Fitting a nanobody to a bacterial EthD domain-containing protein

The site on this bacterial EthD domain-containing protein posed a mixed chemical problem. Its helices carried both positive and negative charges, while greasy side chains stretched from the helices to the neighboring strands. Covering such a surface means displacing water, which is favorable around hydrocarbon but costly around a charge left without a partner.

The target sequence was: MIKLSILLARKKELSHEEFVTYHKTNHAQLFASIPVVKKYVKKYVQCHSLLENPPGLPAPAYDGITEIWLDDMEALGKVFTDEQYMAIIRPDEGKFIDLQGCSFLISTENQVI

The starting nanobody was: QVQLQESGGGLVQAGSSLRLACAATGSLLSLFSVGWYRQAPGKQRGMVAIIYRDGDTYYADSVKGRFTISRDNAKNTVYLQMNSLKPEDTATYYCHAVTMTYVGGKLPIDDYWGQGTQVTVSS

Predicted starting complex, target first:
């Protein structure tokens, strides 16, 4: 089991609220509709930053995190090379995400609690 | 350069079988996920079947149970066995090979299409 984490920066034209709304509604529905996603993505979670961090922490560096669980790197490849995924999901990201401002991490989990 | 050559198309009657082949030069197909796609006149290109690098397969609902995709790495060829053909299976069938690697935090994608082979199923 691996997890892809995408730390998301919104497009400059959007407010944080506009970004969150589009992510939760339009993009979520498109992502979940793709047959390869239904077959290989084990879990899909959208995290959105709160407007402020507590005193003592810097302001949030990102607007959110997309987290995608897959069995392995082959499963990740199957999703990301899918014709429908490339034709539908990747262009839709360009409507609300500043892709150059995003960071990517592929990781494994150790659940302690 | 990777080149894909489809073969095995033709004109057949409904209920017949055909076997399409996608042979590659310039690289090993074992490094790729390989799919068959089809496009009828006036329609968008649609997925028919995919065989992934690990041997897992995926089929469109309209062909499940009738079509079988398989890989022969020794011949550097991927096949589509099409049984119980119907007039609605009439289309140009395209082979598509795609691979993604993970290099230096990047996920580069390379893909290649064949020229297509015509399948016509008469009623």
């Amino acid at each position: 089991m691996i997890k892809l984490s995408i730390l998301l920066a919104r497009k400059k034209e959007l407010s944080h609220e506009e970004f969150v709304t589009y992510h939760k509604t339009n993009h979520a529905q498109l992502f979940a509709s793709i047959p390869v996603v239904k077959k290989y993505v084990k879990k899909y979670v959208q995290c959105h930053s709160l407007l402020e961090n507590p005193p003592g922490l810097p302001a949030p560096a990102y607007d959110g995190i997309t987290e995608i669980w897959l069995d392995d790197m082959e499963a990740l490849g199957k999703v990301f090379t899918d014709e429908q995924y490339m034709a539908i999901i990747r262009p839709d990201e360009g409507k609300f995400i500043d892709l150059q401002g995003c960071s990517f991490l592929i990781s494994t989990e150790n659940q302690v609690i | 350069q990777v080149q894909l050559q489809e073969s095995g198309g033709g004109l057949v009657q409904a209920g017949s079988s055909l076997r399409l082949a996608c042979a590659a030069t310039g690289s090993l197909l074992s490094l790729f996920s390989v799919g068959w796609y089809r496009q009828a006149p006036g329609k968008q290109r649609g997925m028919v079947a995919i065989i992934y690098r690990d041997g897992d397969t995926y089929y469109a609902d309209s062909v499940k149970g009738r079509f079988t995709i398989s890989r022969d790495n020794a011949k550097n060829t991927v096949y589509l066995q099409m049984n119980s053909l119907k007039p609605e299976d009439t289309a140009t069938y395209y082979c598509h090979a795609v691979t993604m690697t993970y290099v230096g935090g990047k996920l580069p994608i390379d893909d290649y299409w064949g020229q297509g082979t015509q399948v016509t199923v008469s009623s």

Numbering here runs sequentially along each chain and follows no antibody scheme. Every structure and binding outcome came from computation rather than experiment. Each mutant was built from, and compared with, the best design so far, which we will call the baseline.

The binder bearing arginine in place of Tyr52, in CDR2, was predicted to fall far below the baseline. The tyrosine had rested against the target's Tyr40 and Lys78, and the mutant could not be placed reliably. Trading a ring for a positive charge beside that lysine plausibly cost packing and added repulsion.

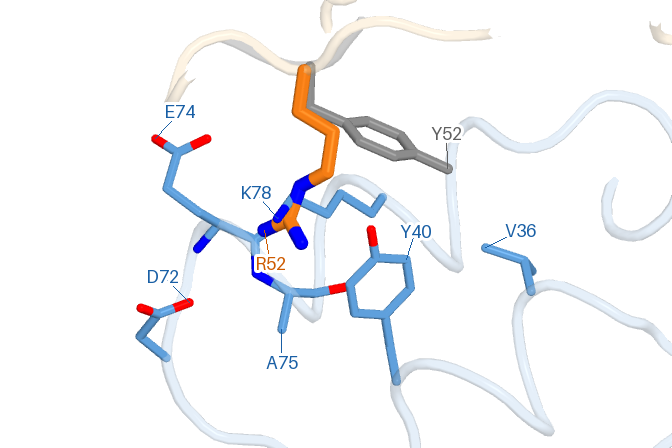
Arginine (orange) in place of Tyr52 (gray), laid onto the earlier pose, with target residues including Tyr40 and Lys78 (blue). In every panel, a dashed line is a polar contact in that particular model; the text counts only contacts that most of the models share.

Glutamine in place of Val98 and phenylalanine in place of Tyr102 were evaluated together in CDR3, and predicted binding was far weaker. The valine had touched the target's Thr81, and the tyrosine its Ile106. No dependable pose emerged to show whether the added amide or the missing hydroxyl mattered more.

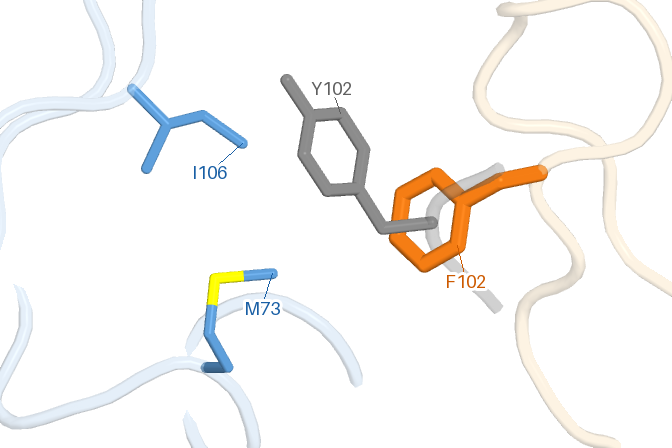
Phenylalanine in place of Tyr102, with target Met73 and Ile106.

With serine in place of Asp56 and asparagine in place of Tyr102, the binder was expected to bind far less tightly. Asp56, in CDR2, had hydrogen-bonded to target Tyr40 and formed a salt bridge with target Lys78. The new pose was uncertain, and losing either the charge or the ring could have been responsible.

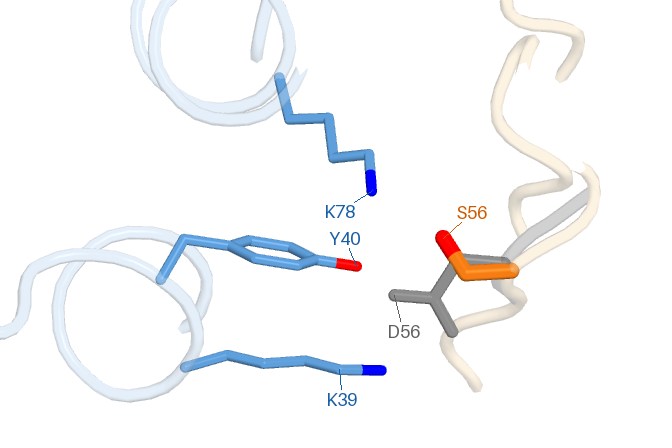
Serine in place of Asp56, laid onto the earlier pose, with target Lys39, Tyr40 and Lys78.

The mutant bearing glutamate in place of Asp54, in CDR2, greatly underperformed the baseline in the prediction. Aspartate had paired with target Lys78. Glutamate kept the charge yet gave no convincing pose, suggesting that this salt bridge depended on side-chain length too.

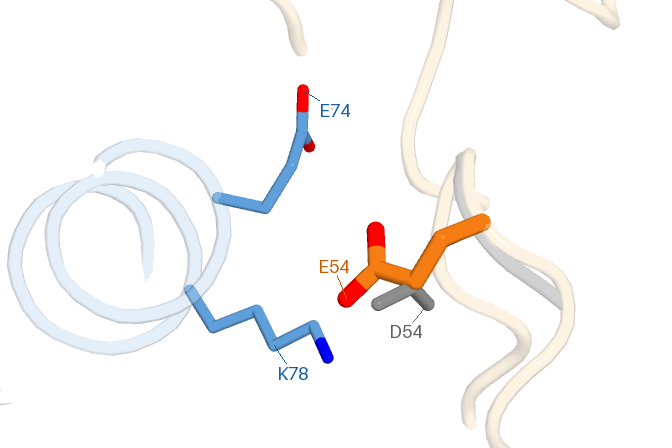
Glutamate in place of Asp54, laid onto the earlier pose, with target Glu74 and Lys78.

Next came isoleucine in place of Val98 and phenylalanine in place of Tyr102, and computed binding was weaker. An unsettled pose left the fate of the contacts with target Thr81 and Ile106 unknown. The drop was smaller than when glutamine accompanied the same phenylalanine, hinting that binder position 98 preferred hydrocarbon.

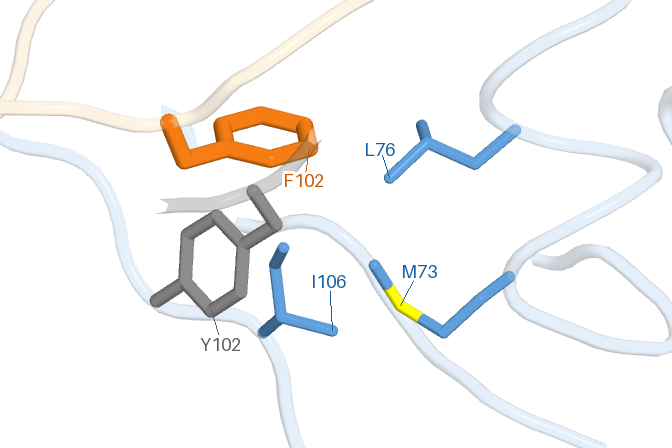
Phenylalanine in place of Tyr102, with target Met73, Leu76 and Ile106.

With arginine in place of Thr99 and leucine in place of Met100, both in CDR3, the binder was expected to bind more tightly, and it became the baseline. Leucine kept methionine's packing against target Leu76, Gly77 and Phe80, though not Thr81, which binder residue 99 only grazed before and after. Elsewhere, the binder's Lys106 gained a hydrogen bond to the backbone of target Gln100, while its Asp56 let go of target Tyr40 and its Tyr58 of target Lys39. The less flexible leucine may have suited this greasy patch, but neither substitution was tested alone.

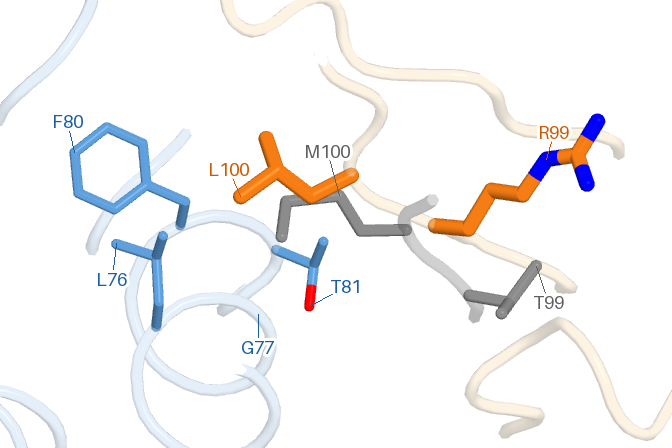
Leucine in place of Met100 and arginine in place of Thr99, with target Leu76, Gly77, Phe80 and Thr81.

The binder bearing asparagine in place of Asp56 and tryptophan in place of Lys106 was predicted to do far worse than this baseline. The aspartate had paired with target Lys78, and the CDR3 lysine had hydrogen-bonded to the backbone of target Gln100 and Cys102. Both polar links may have suffered, though the modelled arrangement was too doubtful to tell.

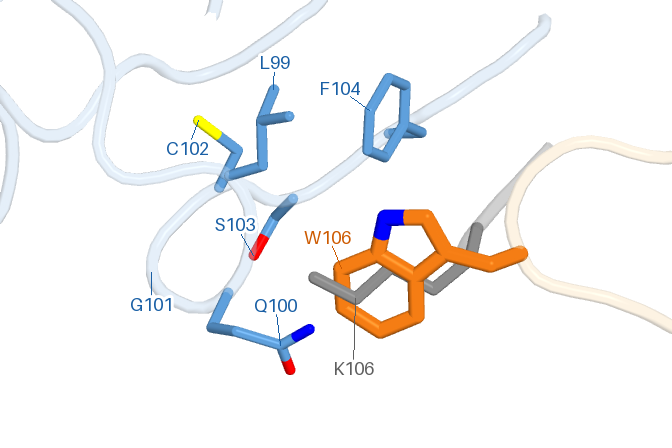
Tryptophan in place of Lys106, with the target stretch from Leu99 to Phe104.

Serine in place of Tyr52 was evaluated with proline in place of Leu100, and predicted binding was much weaker. The tyrosine had leaned on target Lys78, and the leucine on target Leu76, Gly77 and Phe80. No clear pose resulted. Both replacements probably offered less packing, and proline may also have distorted CDR3.

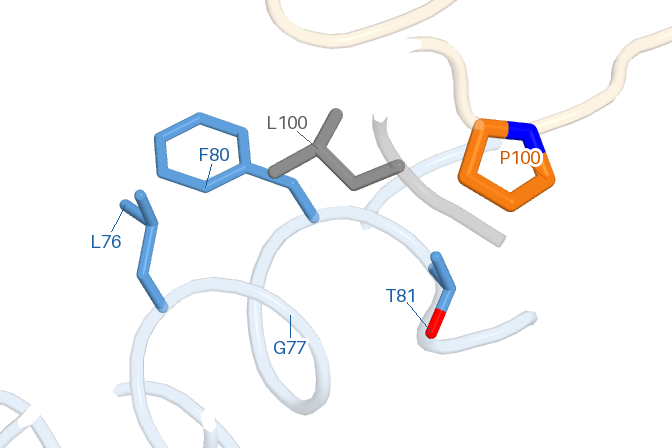
Proline in place of Leu100, with target Leu76, Gly77, Phe80 and Thr81.

With tyrosine in place of Leu100 and isoleucine in place of Leu107, both in CDR3, the binder was expected to bind less tightly. On the target, tyrosine retained Leu76 and Gly77, reached Thr81 and Met73, and hydrogen-bonded to the latter's backbone, but lost Phe80. Isoleucine retained target Phe80 and Phe104 but lost Leu4. Apparently the new contacts did not repay the lost hydrophobic fit.

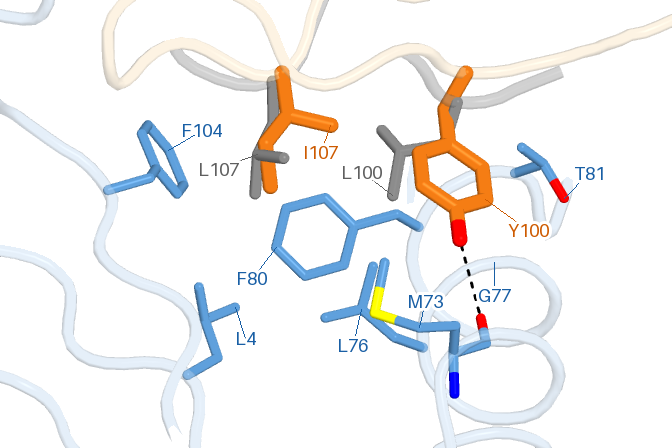
Tyrosine in place of Leu100 and isoleucine in place of Leu107, with target residues including Leu4, Met73, Phe80 and Phe104.

The mutant bearing glutamine in place of Tyr52 trailed the baseline by a wide computed margin. The ring that had lain against target Lys78 was gone, and no trustworthy pose remained. Since a neutral replacement fared poorly, as arginine had, the aromatic surface itself probably mattered.

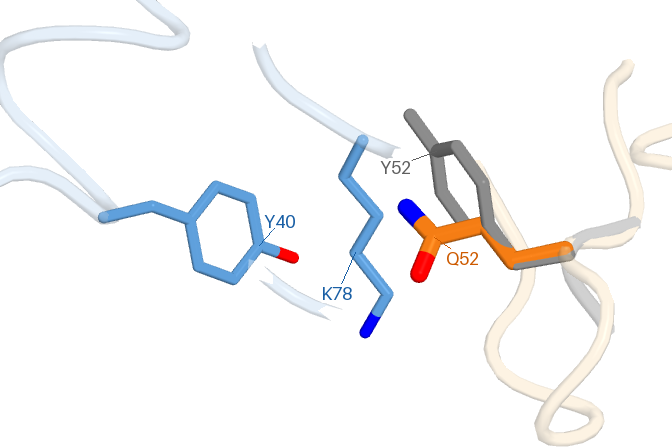
Glutamine in place of Tyr52, laid onto the earlier pose, with target Tyr40 and Lys78.

Threonine in place of Val98 was tried with valine in place of Leu107, and modelled binding was far weaker. Val98 had covered target Thr81, and Leu107 had spanned target Leu4, Phe80 and Phe104. Added polarity or shorter reach could explain the loss, but the new contacts could not be established.

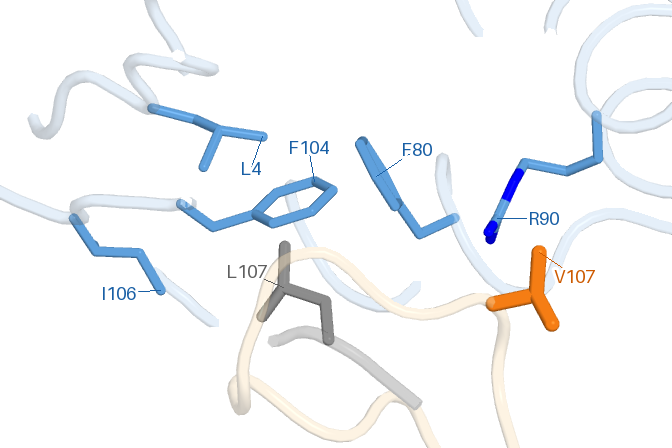
Valine in place of Leu107, laid onto the earlier pose, with target residues including Leu4, Phe80 and Phe104.

With lysine in place of Tyr58, in CDR2, the binder was expected to bind more tightly. The tyrosine no longer had a lasting partner, whereas lysine formed a salt bridge with Asp82 in a target loop. That added charge pair was the likely benefit, and this mutant became the baseline.

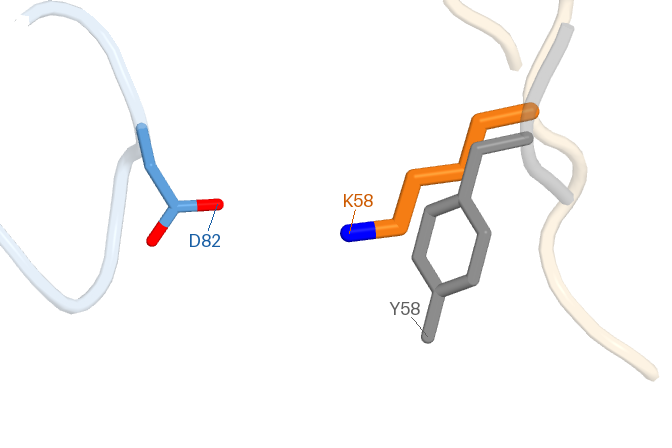
Lysine in place of Tyr58, with target Asp82.

The binder bearing isoleucine in place of Val98 and asparagine in place of Gly104, both in CDR3, was predicted to outperform the baseline, and both substitutions were kept. Isoleucine held on to target Thr81 and extended to Met86, while binder residue 104 made no persistent contact in either form. The extra packing was a plausible cause, though it was not isolated. In hindsight, isoleucine's earlier setback may have come from the accompanying phenylalanine, although the baseline had also changed.

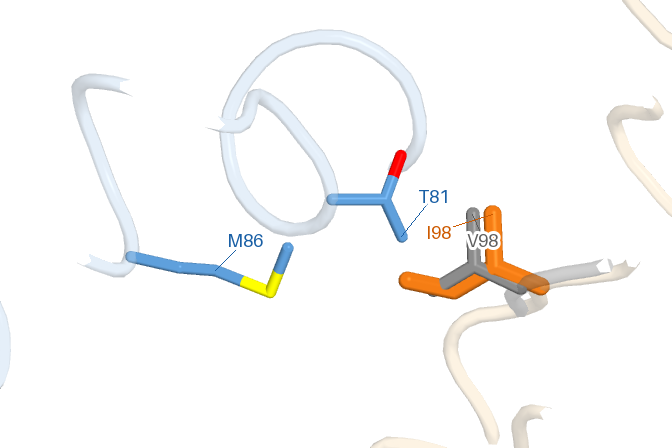
Isoleucine in place of Val98, with target Thr81 and Met86.

Valine in place of Arg53, in CDR2, was evaluated with valine in place of Ile98, and predicted binding was far weaker. Arginine had both packed against target Glu74 and paired with its charge, while isoleucine had touched target Thr81 and Met86. The mutant's placement was unreliable. Because earlier baselines had tolerated Val98, suspicion fell mainly on losing the arginine.

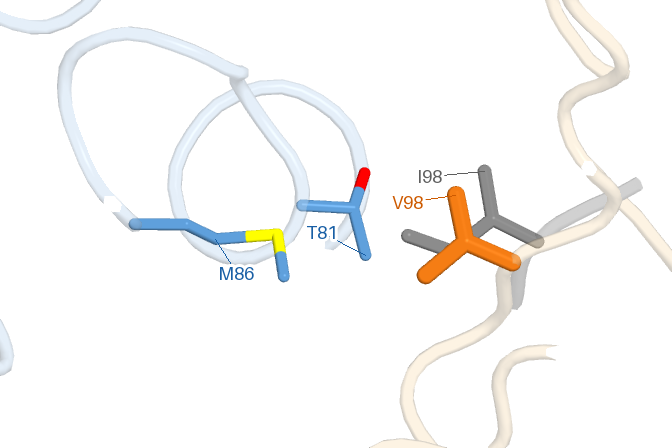
Valine in place of Ile98, with target Thr81 and Met86.

With glycine in place of Asp54 and asparagine in place of Gly105, the binder was expected to bind much less tightly. Asp54 had paired with target Lys78, and Gly105, in CDR3, had made a backbone-to-backbone hydrogen bond with target Phe104. No firm pose was found. The charge was gone, and a new side chain may also have crowded the approach to the strand.

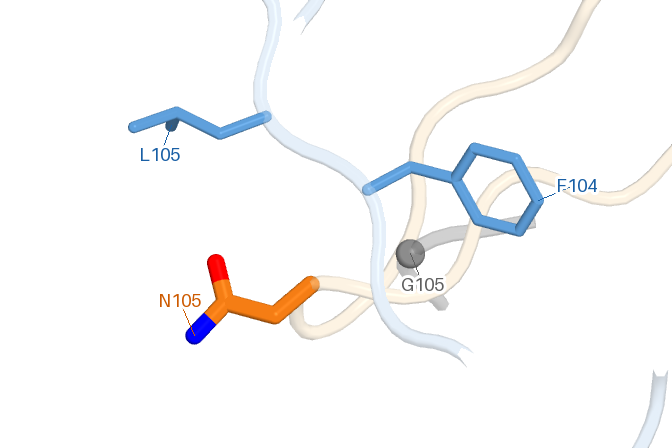
Asparagine in place of Gly105, with target Phe104 and Leu105.

The mutant bearing asparagine in place of Arg53 and valine in place of Ile109 was predicted to fall far short of the baseline. Asparagine merely brushed target Glu74, and the salt bridge vanished. In CDR3, valine settled against target Met86, where isoleucine had only skimmed that residue, Phe80 and Thr81. The binder's Lys58 also lost target Asp82, and its Leu107 lost target Phe80. This again pointed to the arginine, without isolating it.

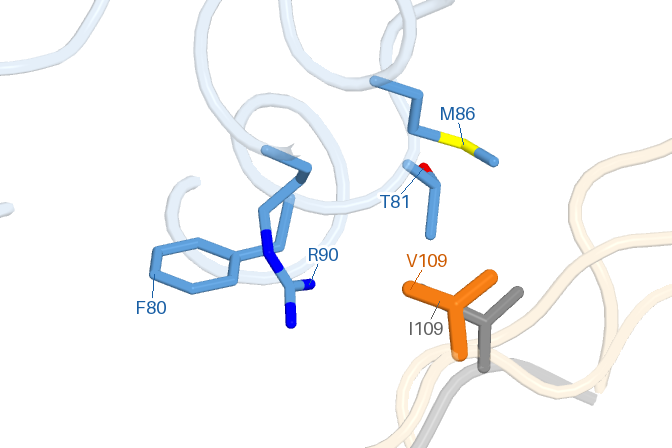
Valine in place of Ile109, with target Phe80, Thr81, Met86 and Arg90.

The best design overall carried lysine in place of Tyr58, isoleucine in place of Val98, arginine in place of Thr99, leucine in place of Met100 and asparagine in place of Gly104. It was predicted to bind far better than the starting nanobody, with moderate confidence in its modelled interface.

Its sequence was: QVQLQESGGGLVQAGSSLRLACAATGSLLSLFSVGWYRQAPGKQRGMVAIIYRDGDTKYADSVKGRFTISRDNAKNTVYLQMNSLKPEDTATYYCHAIRLTYVNGKLPIDDYWGQGTQVTVSS

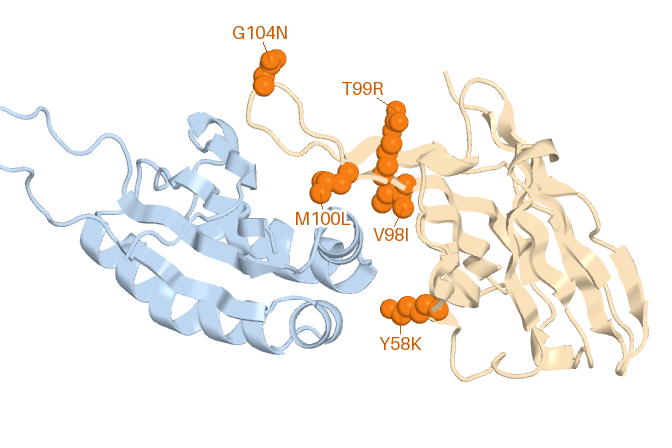
The whole final complex, with the target pale blue, the binder pale orange and the side chains that differ from the start as orange spheres.

So what did this target want? In CDR2, the predictions favored matched charges: Arg53 for target Glu74, Lys58 for target Asp82, and Asp54 and Asp56 for target Lys78, with the ring of the binder's Tyr52 against that same lysine.

In CDR3, they favored medium-sized hydrocarbon side chains: Ile98 over target Thr81 and Met86, Leu100 over target Leu76, Gly77 and Phe80, and Leu107 among target Leu4, Phe80 and Phe104. They also favored keeping the binder's Tyr102, Gly105 and Lys106, which hydrogen-bonded to the target's backbone, although all the CDR3 evidence came from paired substitutions.

They argued against removing the ring at binder position 52, lengthening Asp54, neutralizing the paired charges, or putting polar, shortened or oversized side chains at the hydrophobic contacts.